Interviewer: The target is a DUF721 domain-containing protein from a Bacteroidales bacterium: MKRTEPQSIGEVMRQAIDSLNMREGLDKARAVDAWQKIAGQHLGAACGRPTVRGNMLIIPVDSAALRQELNLRRSSILRDINARVGSEIISEIRFVGTRKPWA

The starting nanobody, numbered sequentially, is: QVQLQESGGGLVQAGGSLRLSCAASGRTFSTYAMGWFRQAPGKEREFVAAIDRSGGSTYDADSVKGRFAISRDNAKNTVYLQMNSLKPEDTAVYYCAAGRSLLGYDSEYFYDYWGQGTQVTVSS

Predicted structure:
């Protein structure tokens, strides 16, 4: 389709924002998928369903010992996730407890 | 610190057997959990088997369960992978690895030291 006259600045900005939001959503989904491939079958079963909040990948881990071991390896895991996604959409990984620390 | 060297790879007919060995150097071999991983051409490295520091607990990937057995001899600083009923799909470079725990035994990120690998080729 060929446009003979520019449209409003608001229309162009809206299209750019929609494109960025779609790409960001796809990259976040790819980050979750990358974690699942990295974790494998056993480790993945020991972790809960990952979520993304802003640029943070949150992975529930009930075992405190496992959470500590994963935290020691956080930087290498993050680097691999972003390499697999092809962008640095995730800036932080948090391995969190699945039970509330309520007592 | 530990250094690892695999051996025992080679060419074998489908249905055959091989025994891989992984010799470890260093003073603390008996304090490490050990694992075997493999990587076929064009594929990601995948977990094969793991064994705790004493040899009391072992774990196998579903794809090799009943066919492969990991074992260790701490007096000889050696871990083994007995591979039976080999299939062409088992063709890969096999890596020995050492880590501090088995909490994530099927993830390469839990292994701190790696061997150079030994090629296993299973012909049909």
């Amino acid at each position: 389709m060929k446009r003979t006259e520019p449209q409003s600045i608001g229309e162009v900005m809206r299209q750019a924002i929609d494109s960025l939001n779609m790409r960001e959503g796809l990259d976040k989904a790819r980050a979750v998928d990358a974690w699942q491939k990295i974790a494998g079958q056993h480790l993945g079963a020991a972790c809960g369903r990952p979520t993304v909040r802003g640029n943070m990948l949150i992975i529930p881990v009930d075992s405190a010992a496992l959470r500590q071991e994963l935290n020691l390896r956080r930087s290498s895991i993050l680097r691999d996730i972003n390499a697999r996604v092809g962008s640095e959409i995730i800036s932080e990984i948090r391995f969190v407890g699945t039970r509330k620390p309520w007592a | 610190q530990v250094q690892l060297q695999e051996s025992g790879g080679g060419l074998v007919q489908a249905g055959g057997s091989l025994r891989l060995s992984c010799a470890a150097s260093g003073r603390t071999f008996s304090t490490y959990a050990m694992g075997w991983f493999r990587q076929a051409p064009g594929k990601e490295r995948e977990f094969v088997a793991a064994i705790d520091r004493s040899g009391g607990s072992t774990y196998d990937a579903d794809s090799v369960k009943g066919r492969f057995a990991i074992s260790r001899d701490n007096a000889k600083n050696t871990v083994y992978l007995q591979m039976n009923s080999l299939k062409p799909e088992d063709t890969a470079v096999y890596y020995c690895a050492a880590g501090r725990s088995l909490l994530g035994y099927d993830s390469e990120y839990f292994y701190d030291y790696w061997g150079q690998g030994t090629q296993v080729t299973v012909s049909s």

Designer: All structures and binding effects here are model predictions, not experimental findings.

Interviewer: Before I put the binder mutation S107→H on the order sheet, does it hurt binding?

Designer: Yes, predicted binding suffers against the starting design, our reference. In the binder's CDR3 loop, S107 grazes target I38, A39 and L43. With histidine the complex can't be reliably placed, so the cause is unclear.

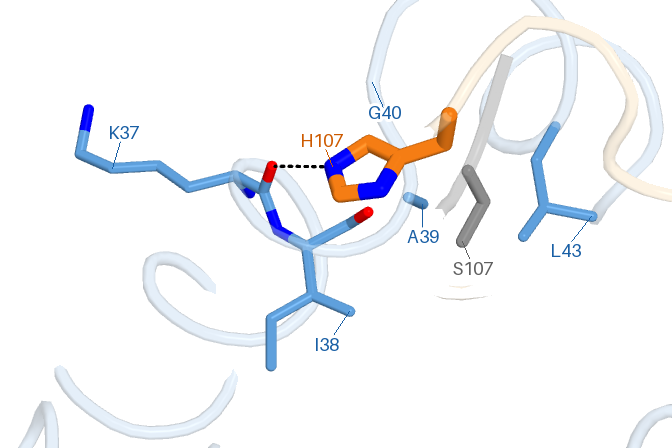
S107→H near target I38, A39 and L43, with the old side chain gray, the new one orange and target residues blue. Each close-up shows one of several predicted models, with close polar atoms joined by dashes; the discussion ignores those that don't recur across predictions.

Interviewer: Do R100→Y, Y105→F, D106→S and S107→W together hold the target more firmly?

Designer: No, less firmly, the model says. Within CDR3, R100 has no lasting contact, Y105 rests on target H42, and D106 hydrogen-bonds to the backbone of target Q41, H42 and L43. The variant's position is uncertain, and no single mutation can be blamed.

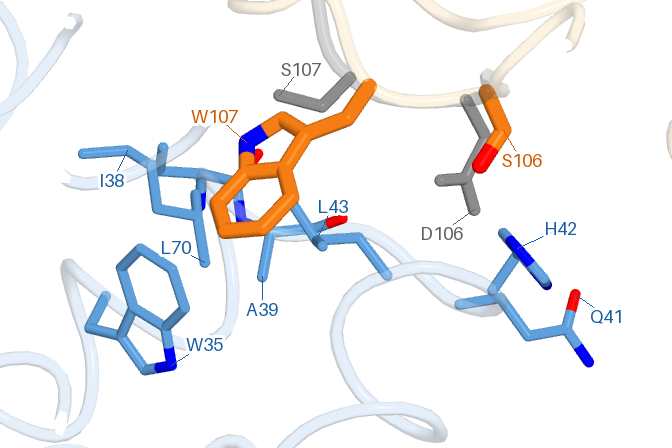
D106→S and S107→W overlaid on the reference pose, near target I38, H42 and L43.

Interviewer: Does S107→A with Y109→E strengthen binding?

Designer: No, predicted binding weakens, with no dependable geometry. Y109 in CDR3 lies against target I38, S76, I77 and D80. Glutamate would remove that ring and bring negative charge near D80, though alanine may also matter.

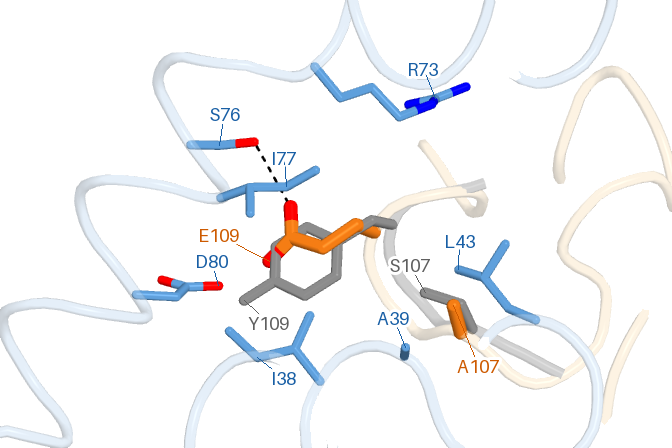
Y109→E and S107→A near target I38, I77 and D80.

Interviewer: Could D106→N cost some grip?

Designer: Yes, the modelled grip loosens, and the placement is unreliable. Aspartate suits the backbone NH groups exposed at a helix's start, as around target Q41 to L43. Neutral asparagine probably caps them less well.

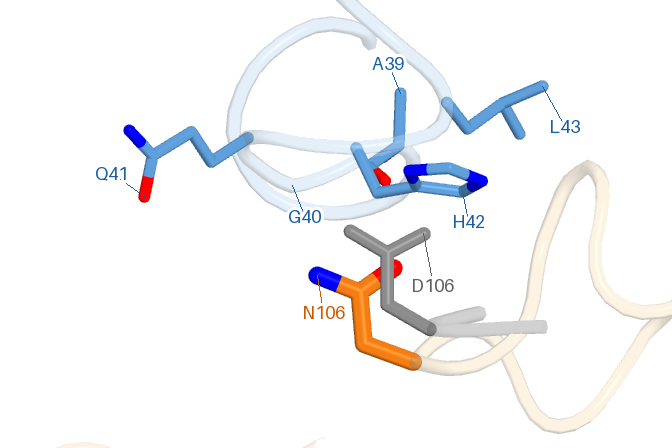
D106→N near target Q41, H42 and L43.

Interviewer: Is binding impaired by S107→I?

Designer: Yes, in the prediction. Serine's neighbours on the target are hydrophobic, yet isoleucine yields no trustworthy arrangement, so adding a greasy group here seems insufficient.

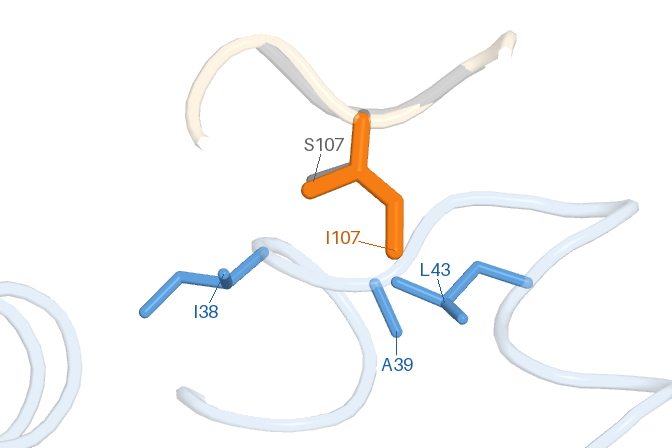
S107→I overlaid on the reference pose, near target I38, A39 and L43.

Interviewer: Does Y105→Q enhance binding?

Designer: No, computed binding is about unaltered, so the reference stays. Glutamine only brushes target H42, where tyrosine sat snugly. Hydrogen bonds from binder D62 to target Q41 and binder D106 to target L43 also go. The ring appears dispensable here.

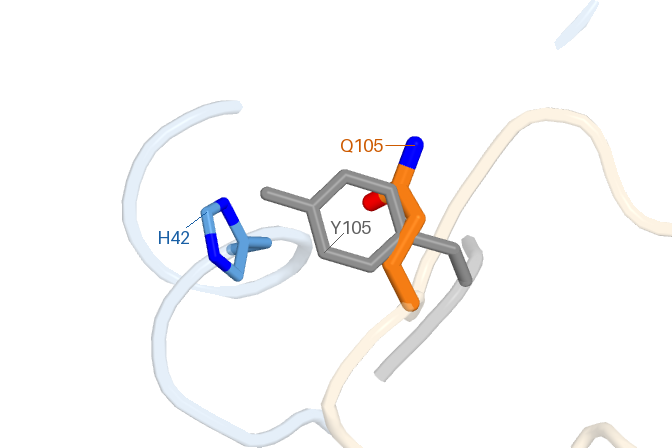
Y105→Q beside target H42.

Interviewer: Before I order D106→S alone, does it hurt?

Designer: Yes, binding is expected to suffer. No clear binding position emerges, but short, uncharged serine plausibly can't replace aspartate's bonds to the target backbone.

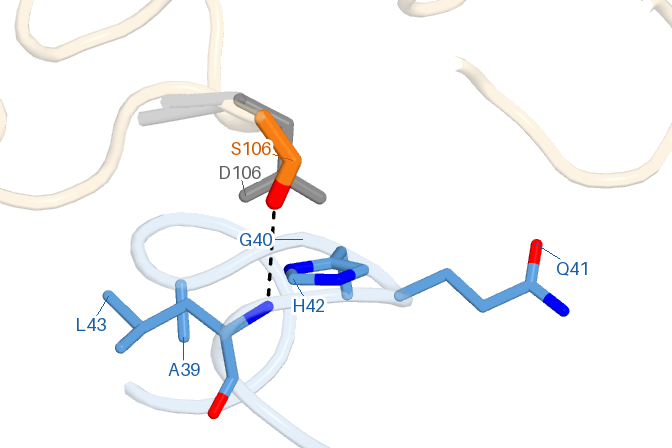
D106→S near target Q41, H42 and L43.

Interviewer: Does G104→Q with D112→E leave the target more firmly bound?

Designer: No, less firmly, by prediction. In CDR3, G104 skims target L43 and D112 has no persistent partner. The new geometry is too uncertain to explain the loss.

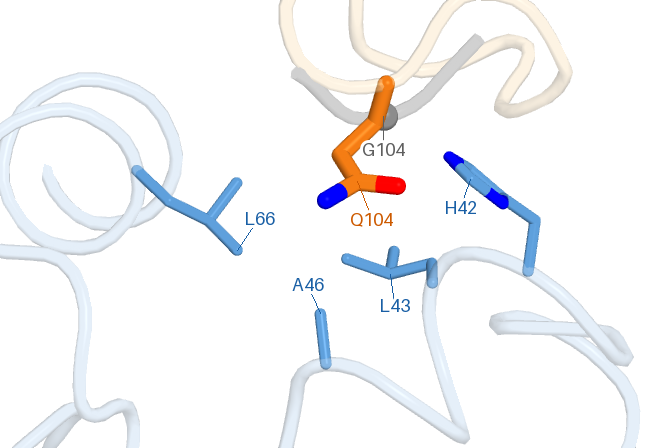
G104→Q near target H42, L43 and L66.

Interviewer: Does S107→M strengthen binding?

Designer: No, modelled binding weakens. Methionine is more flexible than isoleucine, but it too gives no credible fit where serine skirted target I38, A39 and L43.

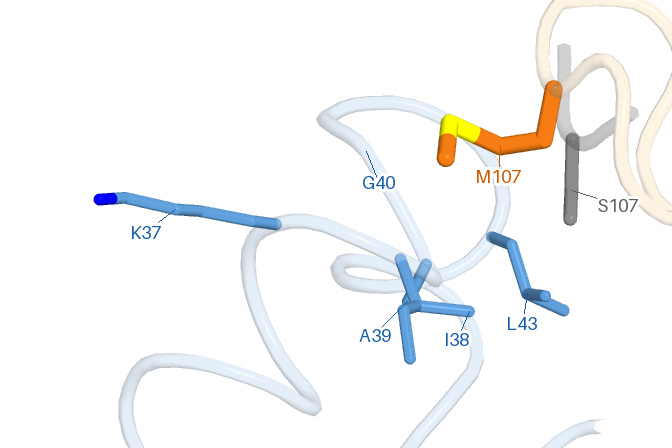
S107→M near target I38, A39 and L43.

Interviewer: Could T31→S with Y109→F cost some grip?

Designer: No, the predicted grip tightens, and this becomes the reference. Binder position 31, in CDR1, makes no stable contact either way. F109 keeps tyrosine's seat on target I38, S76, I77 and D80, losing the hydrogen bond to D80. The ring probably matters more than the hydroxyl, though neither mutation is isolated.

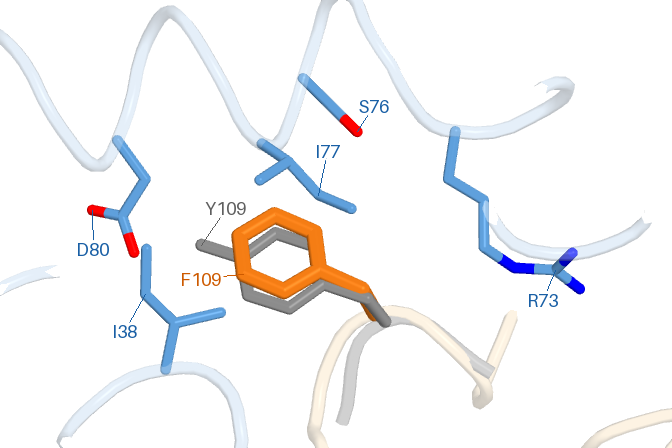
Y109→F near target I38, I77 and D80.

Interviewer: Is binding impaired by S101→Y, L103→T, D106→Q and S107→F?

Designer: Yes, predicted binding is impaired, and the binder shifts. Its Y101, like serine, only brushes target E69. T103 bonds to target A65's backbone but loses leucine's contact with target L66. F107 trades a hydrogen bond to target I38 for contact with target H42, L43, A46 and L66, while Q106 disengages. The new contacts apparently don't repay the lost ones.

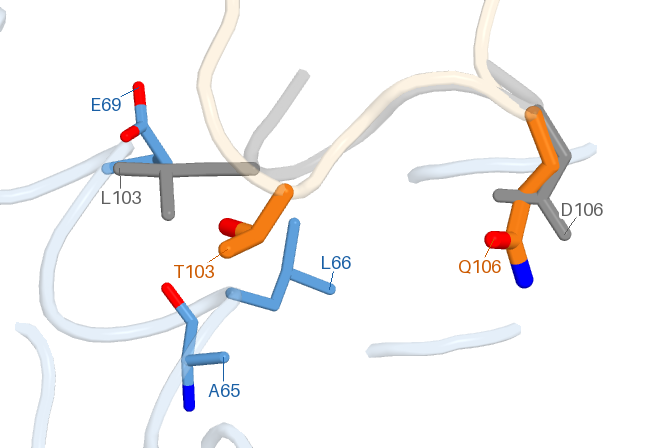
L103→T and D106→Q near target A65, L66 and E69, with the old binder overlaid on the new pose.

Interviewer: Does D106→N enhance binding in this reference?

Designer: No, it sharply reduces computed binding. Aspartate's backbone bonds to target Q41, H42 and L43 give way to an unresolved complex, again suggesting that the charge matters.

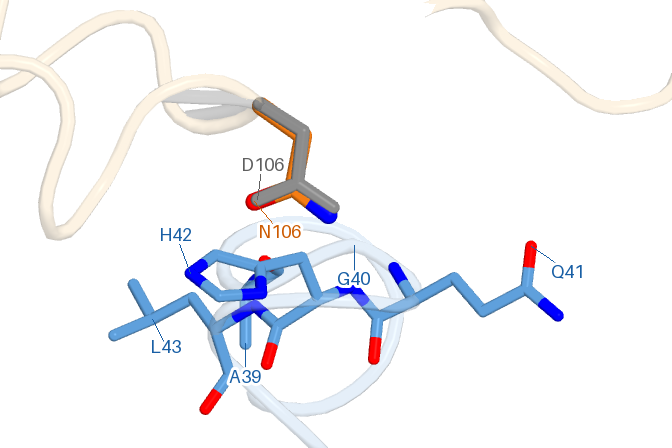
D106→N overlaid on the reference pose, near target Q41, H42 and L43.

Interviewer: Before I order G99→T, does it hurt?

Designer: No, it's predicted to help, and we carry it forward. Neither residue, at the base of CDR3, consistently touches the target. But binder S101 gains a hydrogen bond to target E69, and binder L103 a backbone bond with target L43. Threonine may restrain the loop in a useful shape.

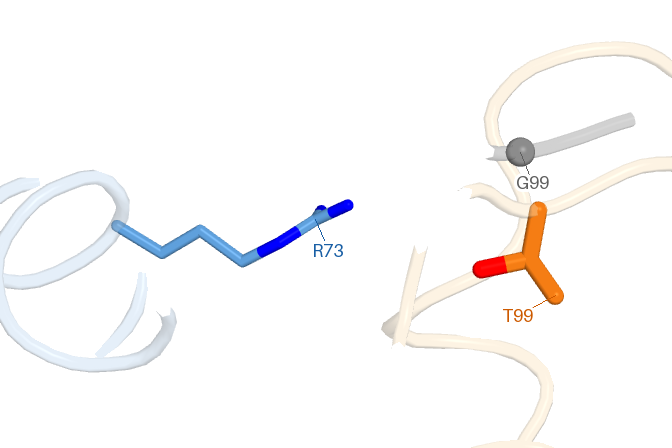
G99→T with target R73.

Interviewer: Do L103→W, G104→L, S107→H and F110→W leave the target more firmly bound?

Designer: Yes, far more firmly in the model, making this round's variant the reference. Leucine 103 lay on target L43; W103 covers target H42, L43, A46 and L66 and hydrogen-bonds to H42. Binder L104 adds a backbone bond to that histidine. Binder W110 keeps phenylalanine's contacts with target L43, L70 and R73, reaches target W35 and I77, and bonds to the target backbone at I38. Binder H107 gives up serine's bond there and leans on target K37 and I38. Binder T99 and S101 now bond to target R73.

Tryptophan offers both a broad surface and a hydrogen-bond donor, which may suit these patches, but the credit is shared. Histidine 107 alone scored worse earlier, so its surroundings seem to matter.

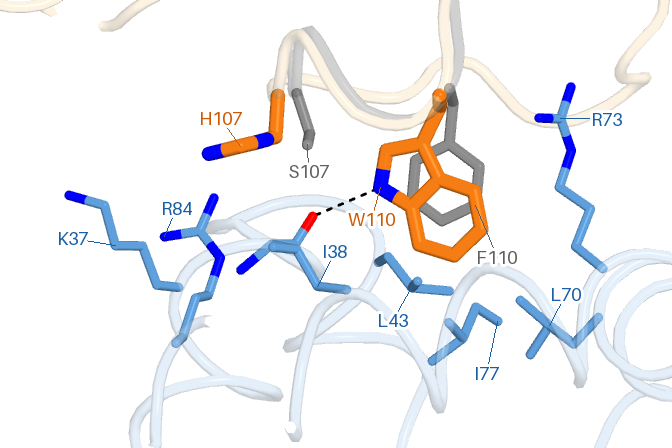
F110→W and S107→H near target K37, I38, L70 and R73.

Interviewer: Do T99→Y, W103→F, L104→K and D106→Q strengthen binding?

Designer: No, predicted binding gets much weaker. Binder Y99 loses threonine's bond to target R73. F103 covers the same target patch as tryptophan, but without its bonds to H42 and E69, and binder K104 loses the backbone bond to target H42. Binder Q106 keeps aspartate's contacts, though not its charge. The lost hydrogen bonds are a likely cause.

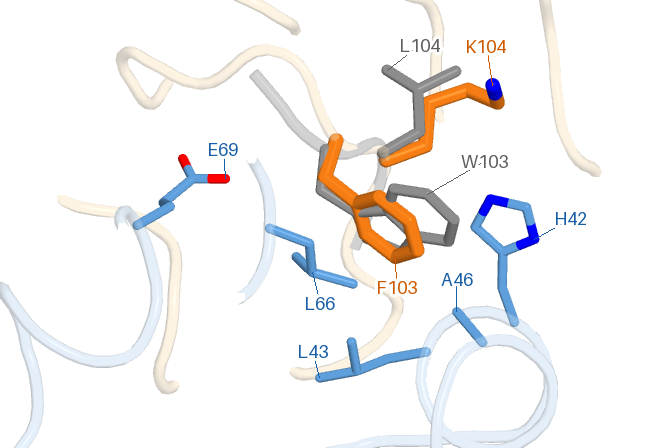
W103→F and L104→K near target H42, L43 and E69.

Interviewer: Could Y59→S, L102→D, D106→H and F109→R cost some grip?

Designer: Yes, the modelled grip loosens greatly. In CDR2, S59 loses tyrosine's contact with target H42. Binder D102 keeps its backbone bond but brings like charge near target E69, and binder H106 drops the bonds to the target backbone. Binder R109 forms a salt bridge with target D80, yet leaves target I77 and approaches positively charged target R73. Repulsion and lost contacts probably outweigh that bridge.

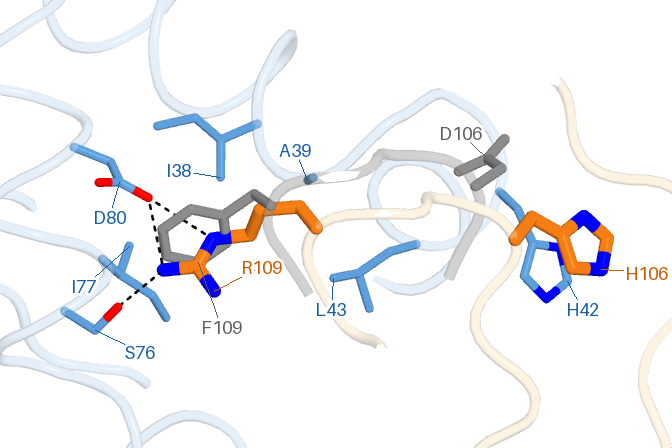
F109→R and D106→H near target H42, I77 and D80.

Interviewer: Which design comes out best?

Designer: The one carrying T31→S, G99→T, L103→W, G104→L, S107→H, Y109→F and F110→W. It is predicted to bind far better than the start, with a confidently modelled interface.

Its sequence is: QVQLQESGGGLVQAGGSLRLSCAASGRTFSSYAMGWFRQAPGKEREFVAAIDRSGGSTYDADSVKGRFAISRDNAKNTVYLQMNSLKPEDTAVYYCAATRSLWLYDHEFWYDYWGQGTQVTVSS

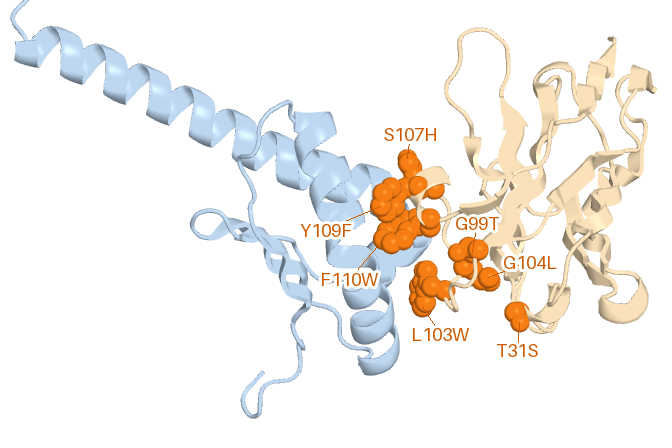
The final complex, with the target pale blue, the binder pale orange and side chains differing from the start as orange spheres.

Interviewer: What does this target want from a binder?

Designer: The predictions favor a CDR3 that lays aromatic rings on the target's helices: tryptophan at 103 against H42, L43 and L66, phenylalanine at 109 against I38 and I77, and tryptophan at 110 among W35, L43 and L70. They favor aspartate at binder 106 for the backbone around target Q41 and H42, and small polar residues at 99 and 101 facing target R73. Leucine 104 and histidine 107 are supported only alongside the tryptophans.

They argue against replacing D106 or changing S107 alone in the starting loop and, less directly, against charge at binder 109 or an acid at 102 beside target E69.